# Shaping a nanobody against a Flavobacteriaceae cytoplasmic protein

## The starting design

The starting design is a 124-residue nanobody (VHH) that sets all three binding loops against a largely helical surface of its target, a cytoplasmic protein from Flavobacteriaceae. Every structure and binding effect described here is computed, and none is measured.

Target sequence, possibly one domain of the protein: MLPDQQFLIDTAKMRMPFGKYKGTYLVDIPEYYLVWYKNKGFPEGKLGKMMGLVYELQLNGLDDVLRKIKLHF

Starting nanobody: QVQLQESGGGLVQAGGSLRLSCTTSGFTSGVYRMSWFRQAPGEEREFVGEIWNIPDITRYADSVKGRFTISRDNAKNTFYLQMNSLKTEDTAVYYCARLGVTTPPNSNDPDIPWGQGTQVTVSS

Here is the predicted structure of the unmutated complex.
């Protein structure tokens, strides 16, 4: 199932609401921190889904798309 | 089931230009990317570039940046690869694919339903 357009836009603009990287765009969170969340479990709900998407895009070298989306919208 | 058809290949002299087409059928909801790959004899298939359907965001391999441009015509369900300043190393069979947003751009995923592609030959 492919994500809808708004979810991808929301992900590109989302800032971490708590923790060490509070206020940081999800796409700017260092890989090691997202790996840590991957291993222990992402937060429940939309935030966790967005973090999971960022993790997968970073893993596959596709995170630059989120940066381009952010600039466009 | 989505079907893809590549066309527009041919023989062209180095420094020349060529435009490839990828015509699609079937409906796909959500965000996806239309990716171009190429494969020369005896080599692995390599990523060339792609366009995402979240307004026309494009990405290109370093080897083609500035020379190749991807665009779309939604009315014709067609995606284009405009190839300029062609070099002999651009000689290959070119393939298009519709990929999900998390699929690696260098995917050797056997589940990708590759077509027969379109041959591009660049002579010196």
């Amino acid at each position: 199932m492919l994500p809808d357009q708004q979810f991808l836009i929301d992900t590109a603009k989302m800032r971490m609401p708590f923790g060490k990287y509070k206020g940081t765009y999800l796409v700017d969170i260092p890989e090691y921190y997202l790996v840590w969340y991957k291993n222990k479990g992402f937060p429940e709900g939309k935030l966790g889904k967005m973090m999971g998407l960022v993790y997968e895009l970073q893993l596959n070298g596709l995170d630059d798309v989120l940066r381009k989306i952010k600039l466009h919208f | 089931q989505v079907q893809l058809q590549e066309s527009g290949g041919g023989l062209v002299q180095a420094g020349g230009s060529l435009r490839l087409s990828c015509t699609t059928s079937g409906f796909t909801s959500g965000v996806y990317r239309m990716s171009w790959f190429r494969q020369a004899p005896g080599e692995e298939r390599e990523f060339v570039g792609e366009i995402w359907n979240i307004p026309d965001i494009t990405r290109y391999a370093d080897s083609v940046k500035g020379r190749f441009t991807i665009s779309r015509d939604n009315a014709k369900n067609t995606f284009y690869l405009q190839m300029n300043s062609l070099k002999t190393e651009d000689t290959a069979v070119y393939y298009c694919a519709r990929l999900g947003v998390t699929t690696p751009p260098n995917s050797n995923d056997p589940d990708i339903p590759w077509g027969q592609g379109t041959q591009v030959t660049v002579s010196s």

Numbering runs sequentially along each chain and follows no antibody scheme.

In the binder's CDR1, Val31 forms a backbone-to-backbone hydrogen bond with target Pro3 and rests against target Gln5 and Leu8. Its neighbours Tyr32 and Arg33 meet target Leu2 and Leu62, respectively.

In CDR2, Trp52, Ile54 and Ile57 cover a mostly hydrophobic patch that includes target Leu8, Val65, Ile69 and Phe73. The backbone of binder Thr58 hydrogen-bonds to target Lys68, and binder Arg59 forms a salt bridge with target Asp64.

In CDR3, Val101, Thr102, Pro104 and Pro105 lie across target Pro3, Glu56, Asn60 and Leu62.

Every mutation is in the binder. Each variant is built from, and compared with, the best design so far, called the incumbent.

## Arg33Val

Q: What follows when Arg33 in CDR1 becomes valine?

A: Arg33Val is far inferior by the score, so the starting design stays. Arginine lies against target Leu62, whereas the variant cannot be placed reliably on the target. A short, branched side chain may lack the reach to cover that leucine.

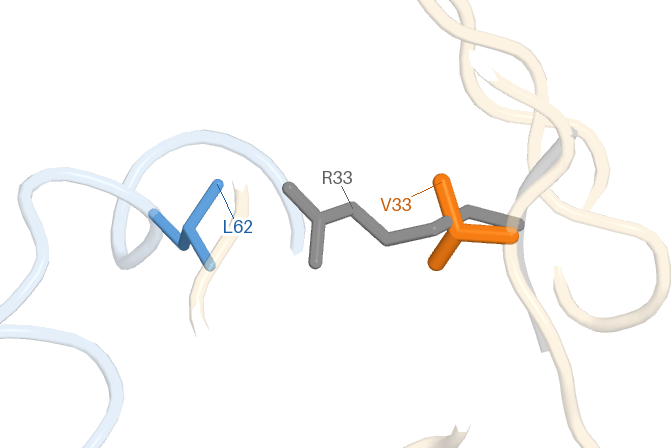
Arg33Val laid onto the earlier design's pose, with the old side chain in gray, the new one in orange and target Leu62 in blue. Each close-up shows one of several predicted models, with close polar atoms joined by dashes; the text goes by what most predictions agree on, which may be fewer bonds.

## Pro55Ala and Val101Leu

Q: How does Pro55Ala in CDR2 fare together with Val101Leu in CDR3?

A: The pair outperforms the start in silico and becomes the incumbent. Pro55 only grazes target His72 and Phe73, while alanine settles against both. Leu101 keeps the contact with target Pro3 and adds target Leu8, and binder Thr102 gains target Leu57. Removing the proline ring may let CDR2 fit more closely, but this variant cannot divide the credit between the mutations.

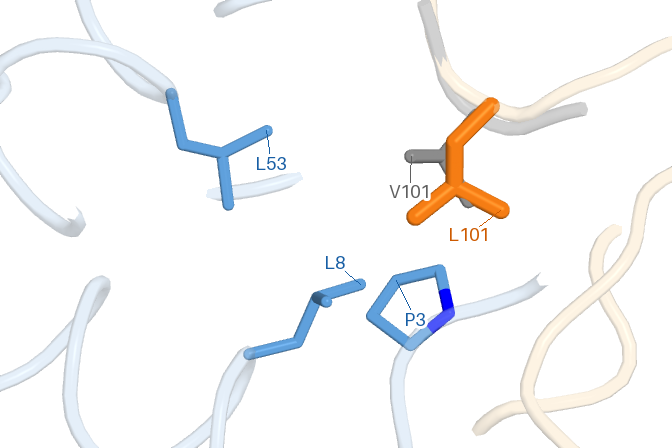
Val101Leu with target Pro3, Leu8 and Leu53.

## Val31Ala and Trp52Phe

Q: What is the effect of trimming two side chains with Val31Ala and Trp52Phe?

A: The modelled interface deteriorates sharply, and neither mutation is kept. In the incumbent, Val31 engages target Pro3, Gln5 and Leu8, and Trp52 covers target Val65. The variant has no dependable binding arrangement. Loss of hydrophobic surface is a plausible cause, at either position or both.

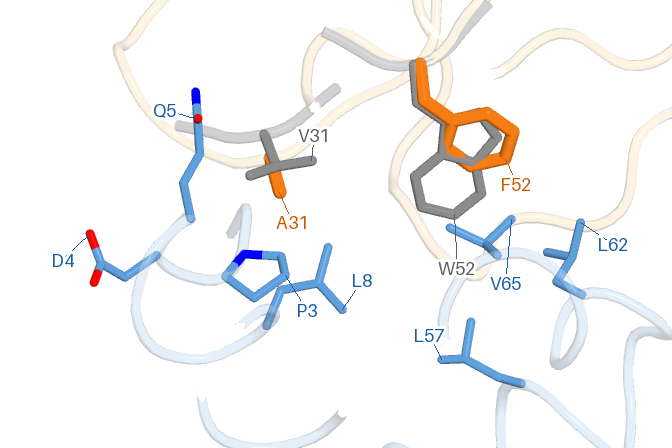
Val31Ala and Trp52Phe among target residues including Pro3, Gln5, Leu8 and Val65.

## Arg33His

Q: How does histidine compare with arginine at position 33?

A: Arg33His underperforms badly in silico and is dropped. Where arginine meets target Leu62, the histidine variant yields no trustworthy placement. Since valine also fares poorly, the position probably depends on arginine's length or charge, though the contacts do not reveal which.

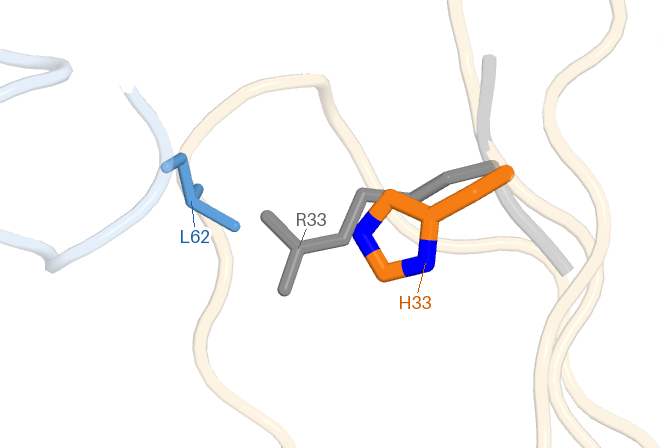
Arg33His beside target Leu62.

## Arg59Lys

Q: What does Arg59Lys, which preserves the positive charge, do?

A: It is expected to reduce affinity, and the incumbent stands. Besides its salt bridge, arginine lies along target Asp64 and Val65 and hydrogen-bonds to the backbone of target Gly61. Lysine merely brushes that glycine. Charge alone appears insufficient, perhaps because lysine lacks a broad, flat group that can both pack and hydrogen-bond.

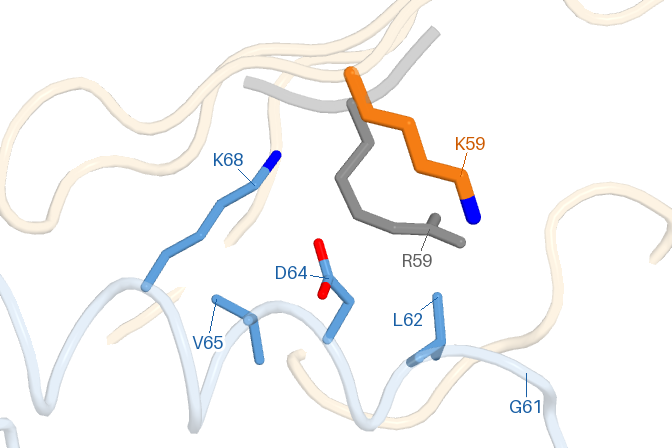
Arg59Lys with target Gly61, Asp64 and Val65.

## Arg59Tyr

Q: What happens when the same arginine becomes tyrosine?

A: With Arg59Tyr the modelled interface improves, and the mutation is carried forward. Tyrosine rests against target Asp64, hydrogen-bonds to it and makes another hydrogen bond to the backbone of target Val65. The salt bridge and the bond to target Gly61 disappear, as do contacts from binder Ala55, Ile57 and Thr58 to target Phe73, Ile69 and Lys68, respectively. A rigid ring with a polar tip may fit this helix well enough to outweigh those losses.

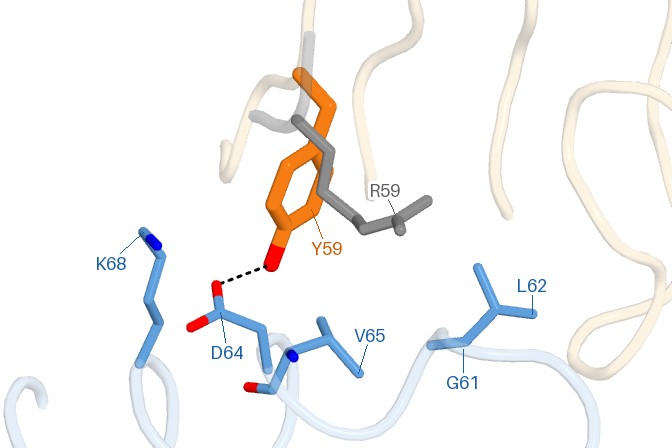
Arg59Tyr with target Gly61, Asp64, Val65 and Lys68.

## Asn53Leu and Thr103Val

Q: How does the design respond when Asn53Leu and Thr103Val make two polar residues hydrophobic?

A: The variant is markedly inferior by the score and is set aside. Before and after, binder position 53 only skims target Gln5, and position 103 only skims target Leu62. The changes lie elsewhere: binder Val31 loses its hydrogen bond to target Pro3 and its packing with target Gln5 and Leu8. Binder Tyr32 gains target Asp4 and binder Ile54 gains target Ile9, apparently without compensating. One or both mutations may shift CDR1 indirectly.

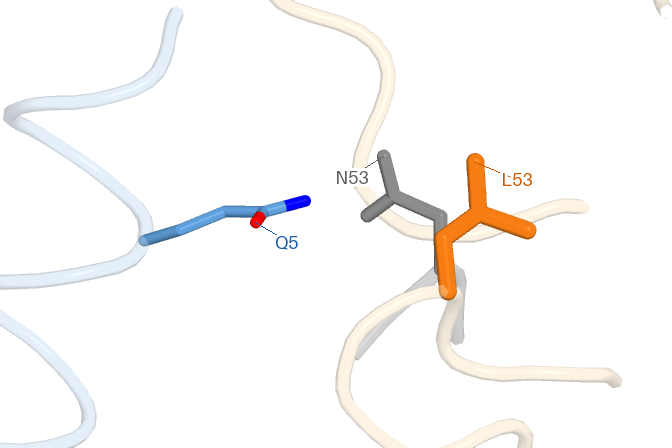
Asn53Leu near target Gln5.

## Trp52Phe

Q: What does Trp52Phe do by itself?

A: It underperforms in silico, so tryptophan stays. Either ring contacts target Val65. Nearby, binder Ile57 regains target Ile69, while binder Tyr59 trades packing with target Asp64 for target Lys68. The larger indole may support the surrounding residues better, although these contacts give no clear explanation.

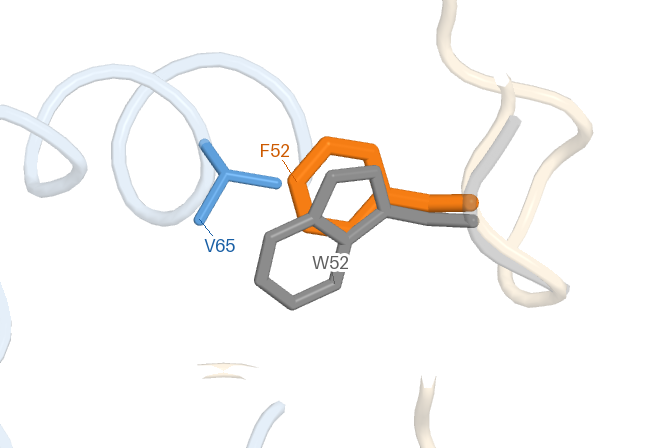
Trp52Phe beside target Val65.

## Val31Leu

Q: What comes of enlarging Val31 to leucine?

A: Val31Leu is expected to reduce affinity greatly and is rejected. Valine sits against target Gln5 and Leu8 while its backbone bonds to target Pro3. With leucine, the prediction settles on no reliable complex. Backbone pairing needs a close approach, which may leave room for only a compact side chain.

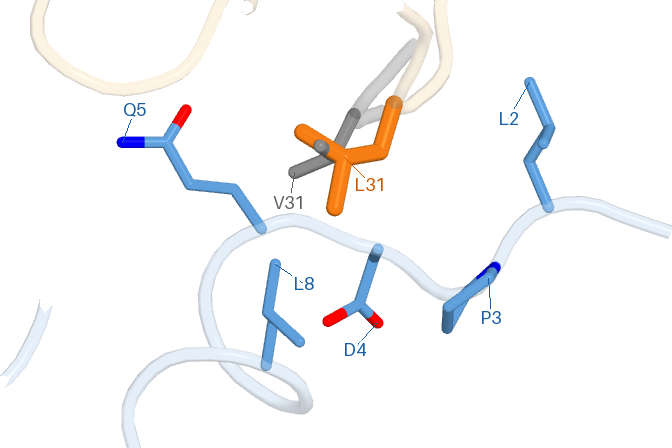
Val31Leu with target Leu2, Pro3, Asp4, Gln5 and Leu8.

## Tyr59Leu

Q: How does a purely hydrophobic residue, introduced by Tyr59Leu, fare?

A: The modelled interface deteriorates severely, and tyrosine is retained. Leucine loses the hydrogen bonds to target Asp64 and Val65 and the packing against that aspartate, leaving a faint touch on target Leu62. The site seems to call for both reach and a polar group.

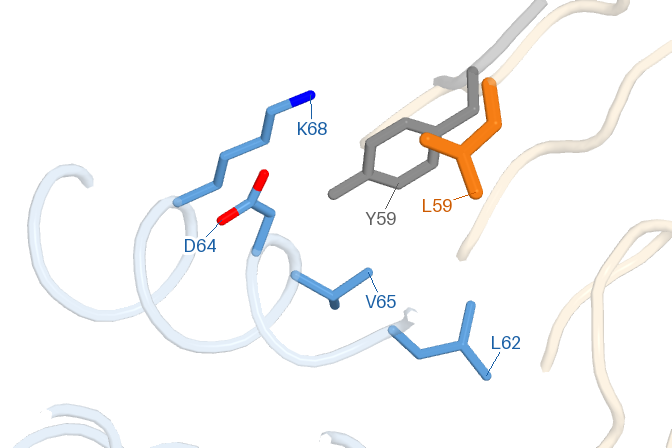
Tyr59Leu with target Leu62, Asp64, Val65 and Lys68.

## Tyr59Arg and Asn106Asp

Q: What if Tyr59Arg restores arginine while Asn106Asp adds a negative charge to CDR3?

A: This combination is inferior by the score, leaving the incumbent unchanged. Arginine recovers its salt bridge with target Asp64 and its other former contacts, and binder Ala55, Ile57 and Thr58 recover theirs. Neither residue at position 106 engages the target steadily. The result agrees with the earlier preference for tyrosine, and shows that more contacts need not mean a better design.

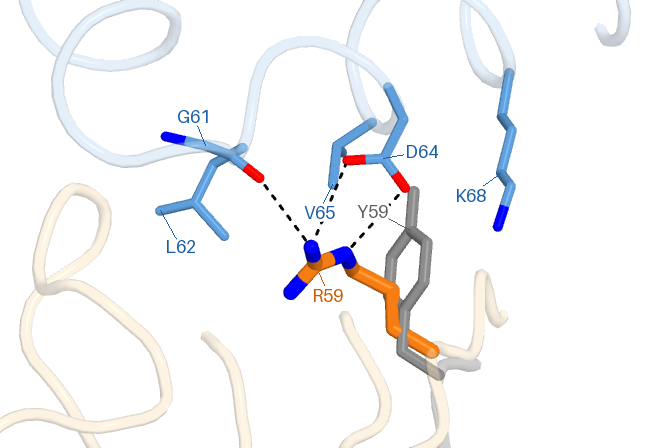
Tyr59Arg with target Gly61, Asp64, Val65 and Lys68.

## Ala55Trp

Q: What is the result of placing a large aromatic residue in CDR2 with Ala55Trp?

A: The variant underperforms by a wide margin in silico and is discarded. Alanine fits against target His72, but with tryptophan no credible docking emerges. The space near the target's C-terminus is probably too tight for an indole.

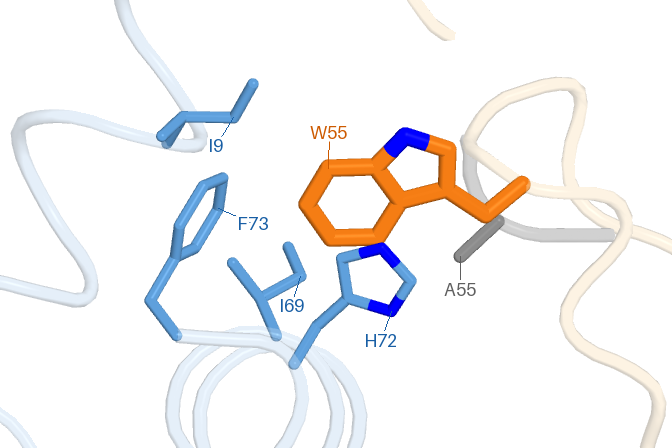
Ala55Trp with target Ile9, Ile69, His72 and Phe73.

## Tyr32Glu and Ile54Leu

Q: How do Tyr32Glu and Ile54Leu perform together?

A: A large reduction in affinity is predicted, and neither is adopted. Glutamate gives up tyrosine's contact with target Leu2 and finds no stable partner. Leu54 keeps isoleucine's contacts with target Gln5, Ile69 and Phe73 and adds target Leu8 and Ile9. Binder Leu101 gains target Leu53, but binder Tyr59 and Thr102 lose packing with target Asp64 and Glu56, respectively. A carboxylate is a poor partner for leucine, yet either mutation could be responsible.

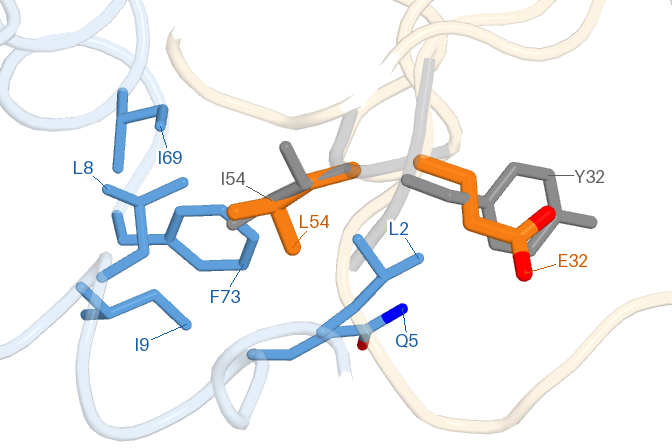
Ile54Leu and Tyr32Glu with target Leu2, Gln5, Leu8, Ile9, Ile69 and Phe73.

## Ile54Leu

Q: What does Ile54Leu do when binder Tyr32 is left in place?

A: Alone, it is also far inferior by the score, so isoleucine remains. Leucine again adds target Leu8 and Ile9, while binder Ile57 loses target Val65 and binder Tyr59 loses its packing with target Asp64. The different branching may pull the rest of CDR2 out of position. Because this mutation suffices for a large loss, the effect of Tyr32Glu remains unknown.

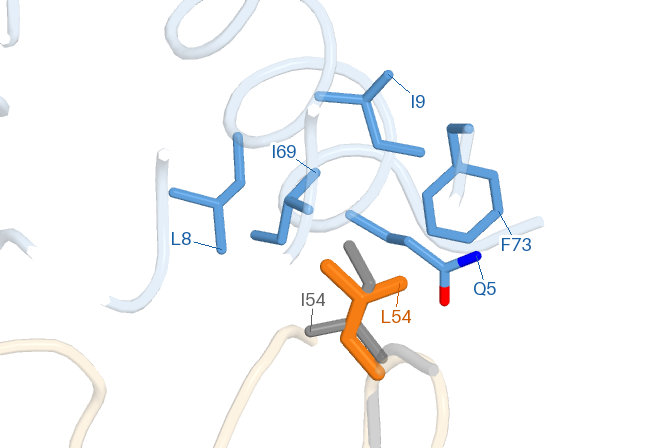
Ile54Leu with target Gln5, Leu8, Ile9, Ile69 and Phe73.

## Tyr59Gln and Thr102Leu

Q: What follows from combining Tyr59Gln with Thr102Leu?

A: The modelled interface deteriorates greatly, and the incumbent holds. Tyr59 bonds to target Asp64 and Val65, while Thr102 lies against target Glu56 and Leu57 and bonds through its backbone to target Asn60. The variant's placement is too uncertain to show what survives. Glutamine may be a poor substitute for the rigid ring, or leucine may crowd the target helix.

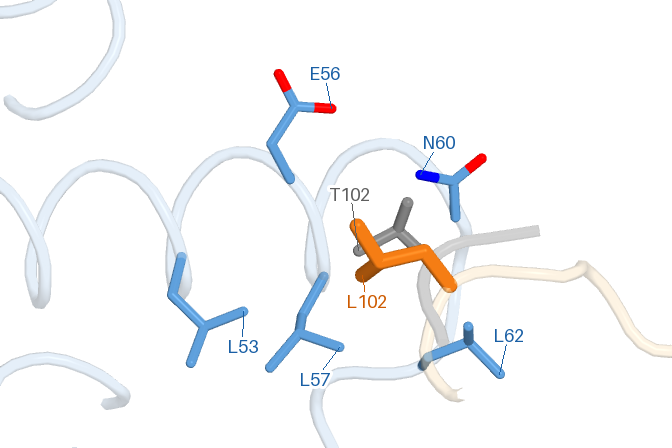
Thr102Leu with target Leu53, Glu56, Leu57, Asn60 and Leu62.

## Leu101Val

Q: What happens when Leu101Val returns this CDR3 position to its starting residue?

A: Leu101Val is expected to enhance affinity, and the variant becomes the incumbent. Both side chains contact target Pro3. Binder Ile57 regains target Ile69, and binder Tyr59 loses packing with target Asp64 while keeping its hydrogen bonds. These shifts do not clearly explain the gain. The result hints that Pro55Ala drove the earlier paired improvement, although position 59 has changed since and Pro55Ala is never tested alone.

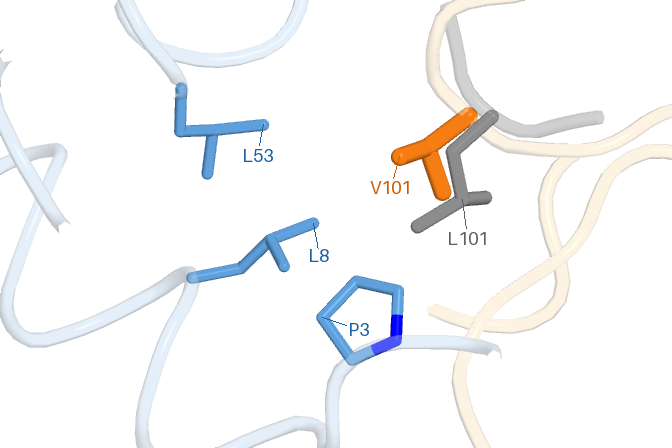
Leu101Val with target Pro3, Leu8 and Leu53.

## The final design

The best design overall carries Pro55Ala and Arg59Tyr. It is far superior to the start by the score, and its interface is predicted with confidence.

Final nanobody: QVQLQESGGGLVQAGGSLRLSCTTSGFTSGVYRMSWFRQAPGEEREFVGEIWNIADITYYADSVKGRFTISRDNAKNTFYLQMNSLKTEDTAVYYCARLGVTTPPNSNDPDIPWGQGTQVTVSS

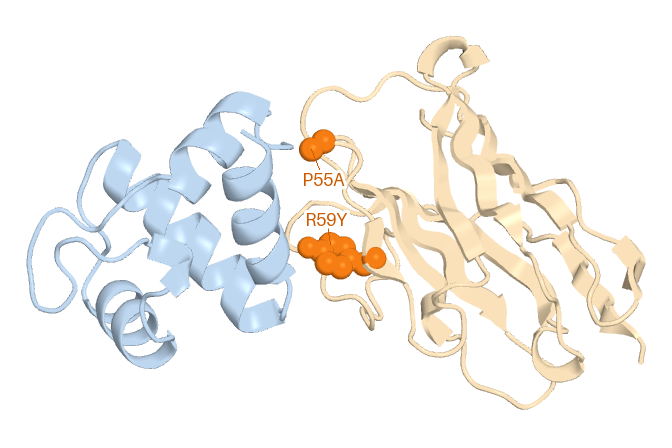
The final complex, with the target in pale blue, the binder in pale orange and the changed side chains, Ala55 and Tyr59, as orange spheres.

## What this target wants from a binder

In CDR1, the predictions favor a compact valine at position 31, with its backbone paired to target Pro3, and a long arginine at 33 against target Leu62.

In CDR2, they favor tryptophan at 52 over target Val65, isoleucine at 54 against target Ile69 and Phe73, and probably a small residue at 55 beside target His72. Position 59 does best with a side chain that reaches and hydrogen-bonds to the helix at target Asp64 and Val65, with tyrosine ahead of arginine.

In CDR3, valine is preferred to leucine at 101. Binder Tyr32, Ile57, Thr102, Pro104 and Pro105 also line the interface, but no variant isolates their roles.

The predictions argue against extra bulk at binder positions 31 and 55, shorter residues at 33, a smaller ring at 52, leucine at 54, and lysine or leucine at 59. They also disfavor making positions 53 and 103 hydrophobic together, even though both lie at the edge of the interface.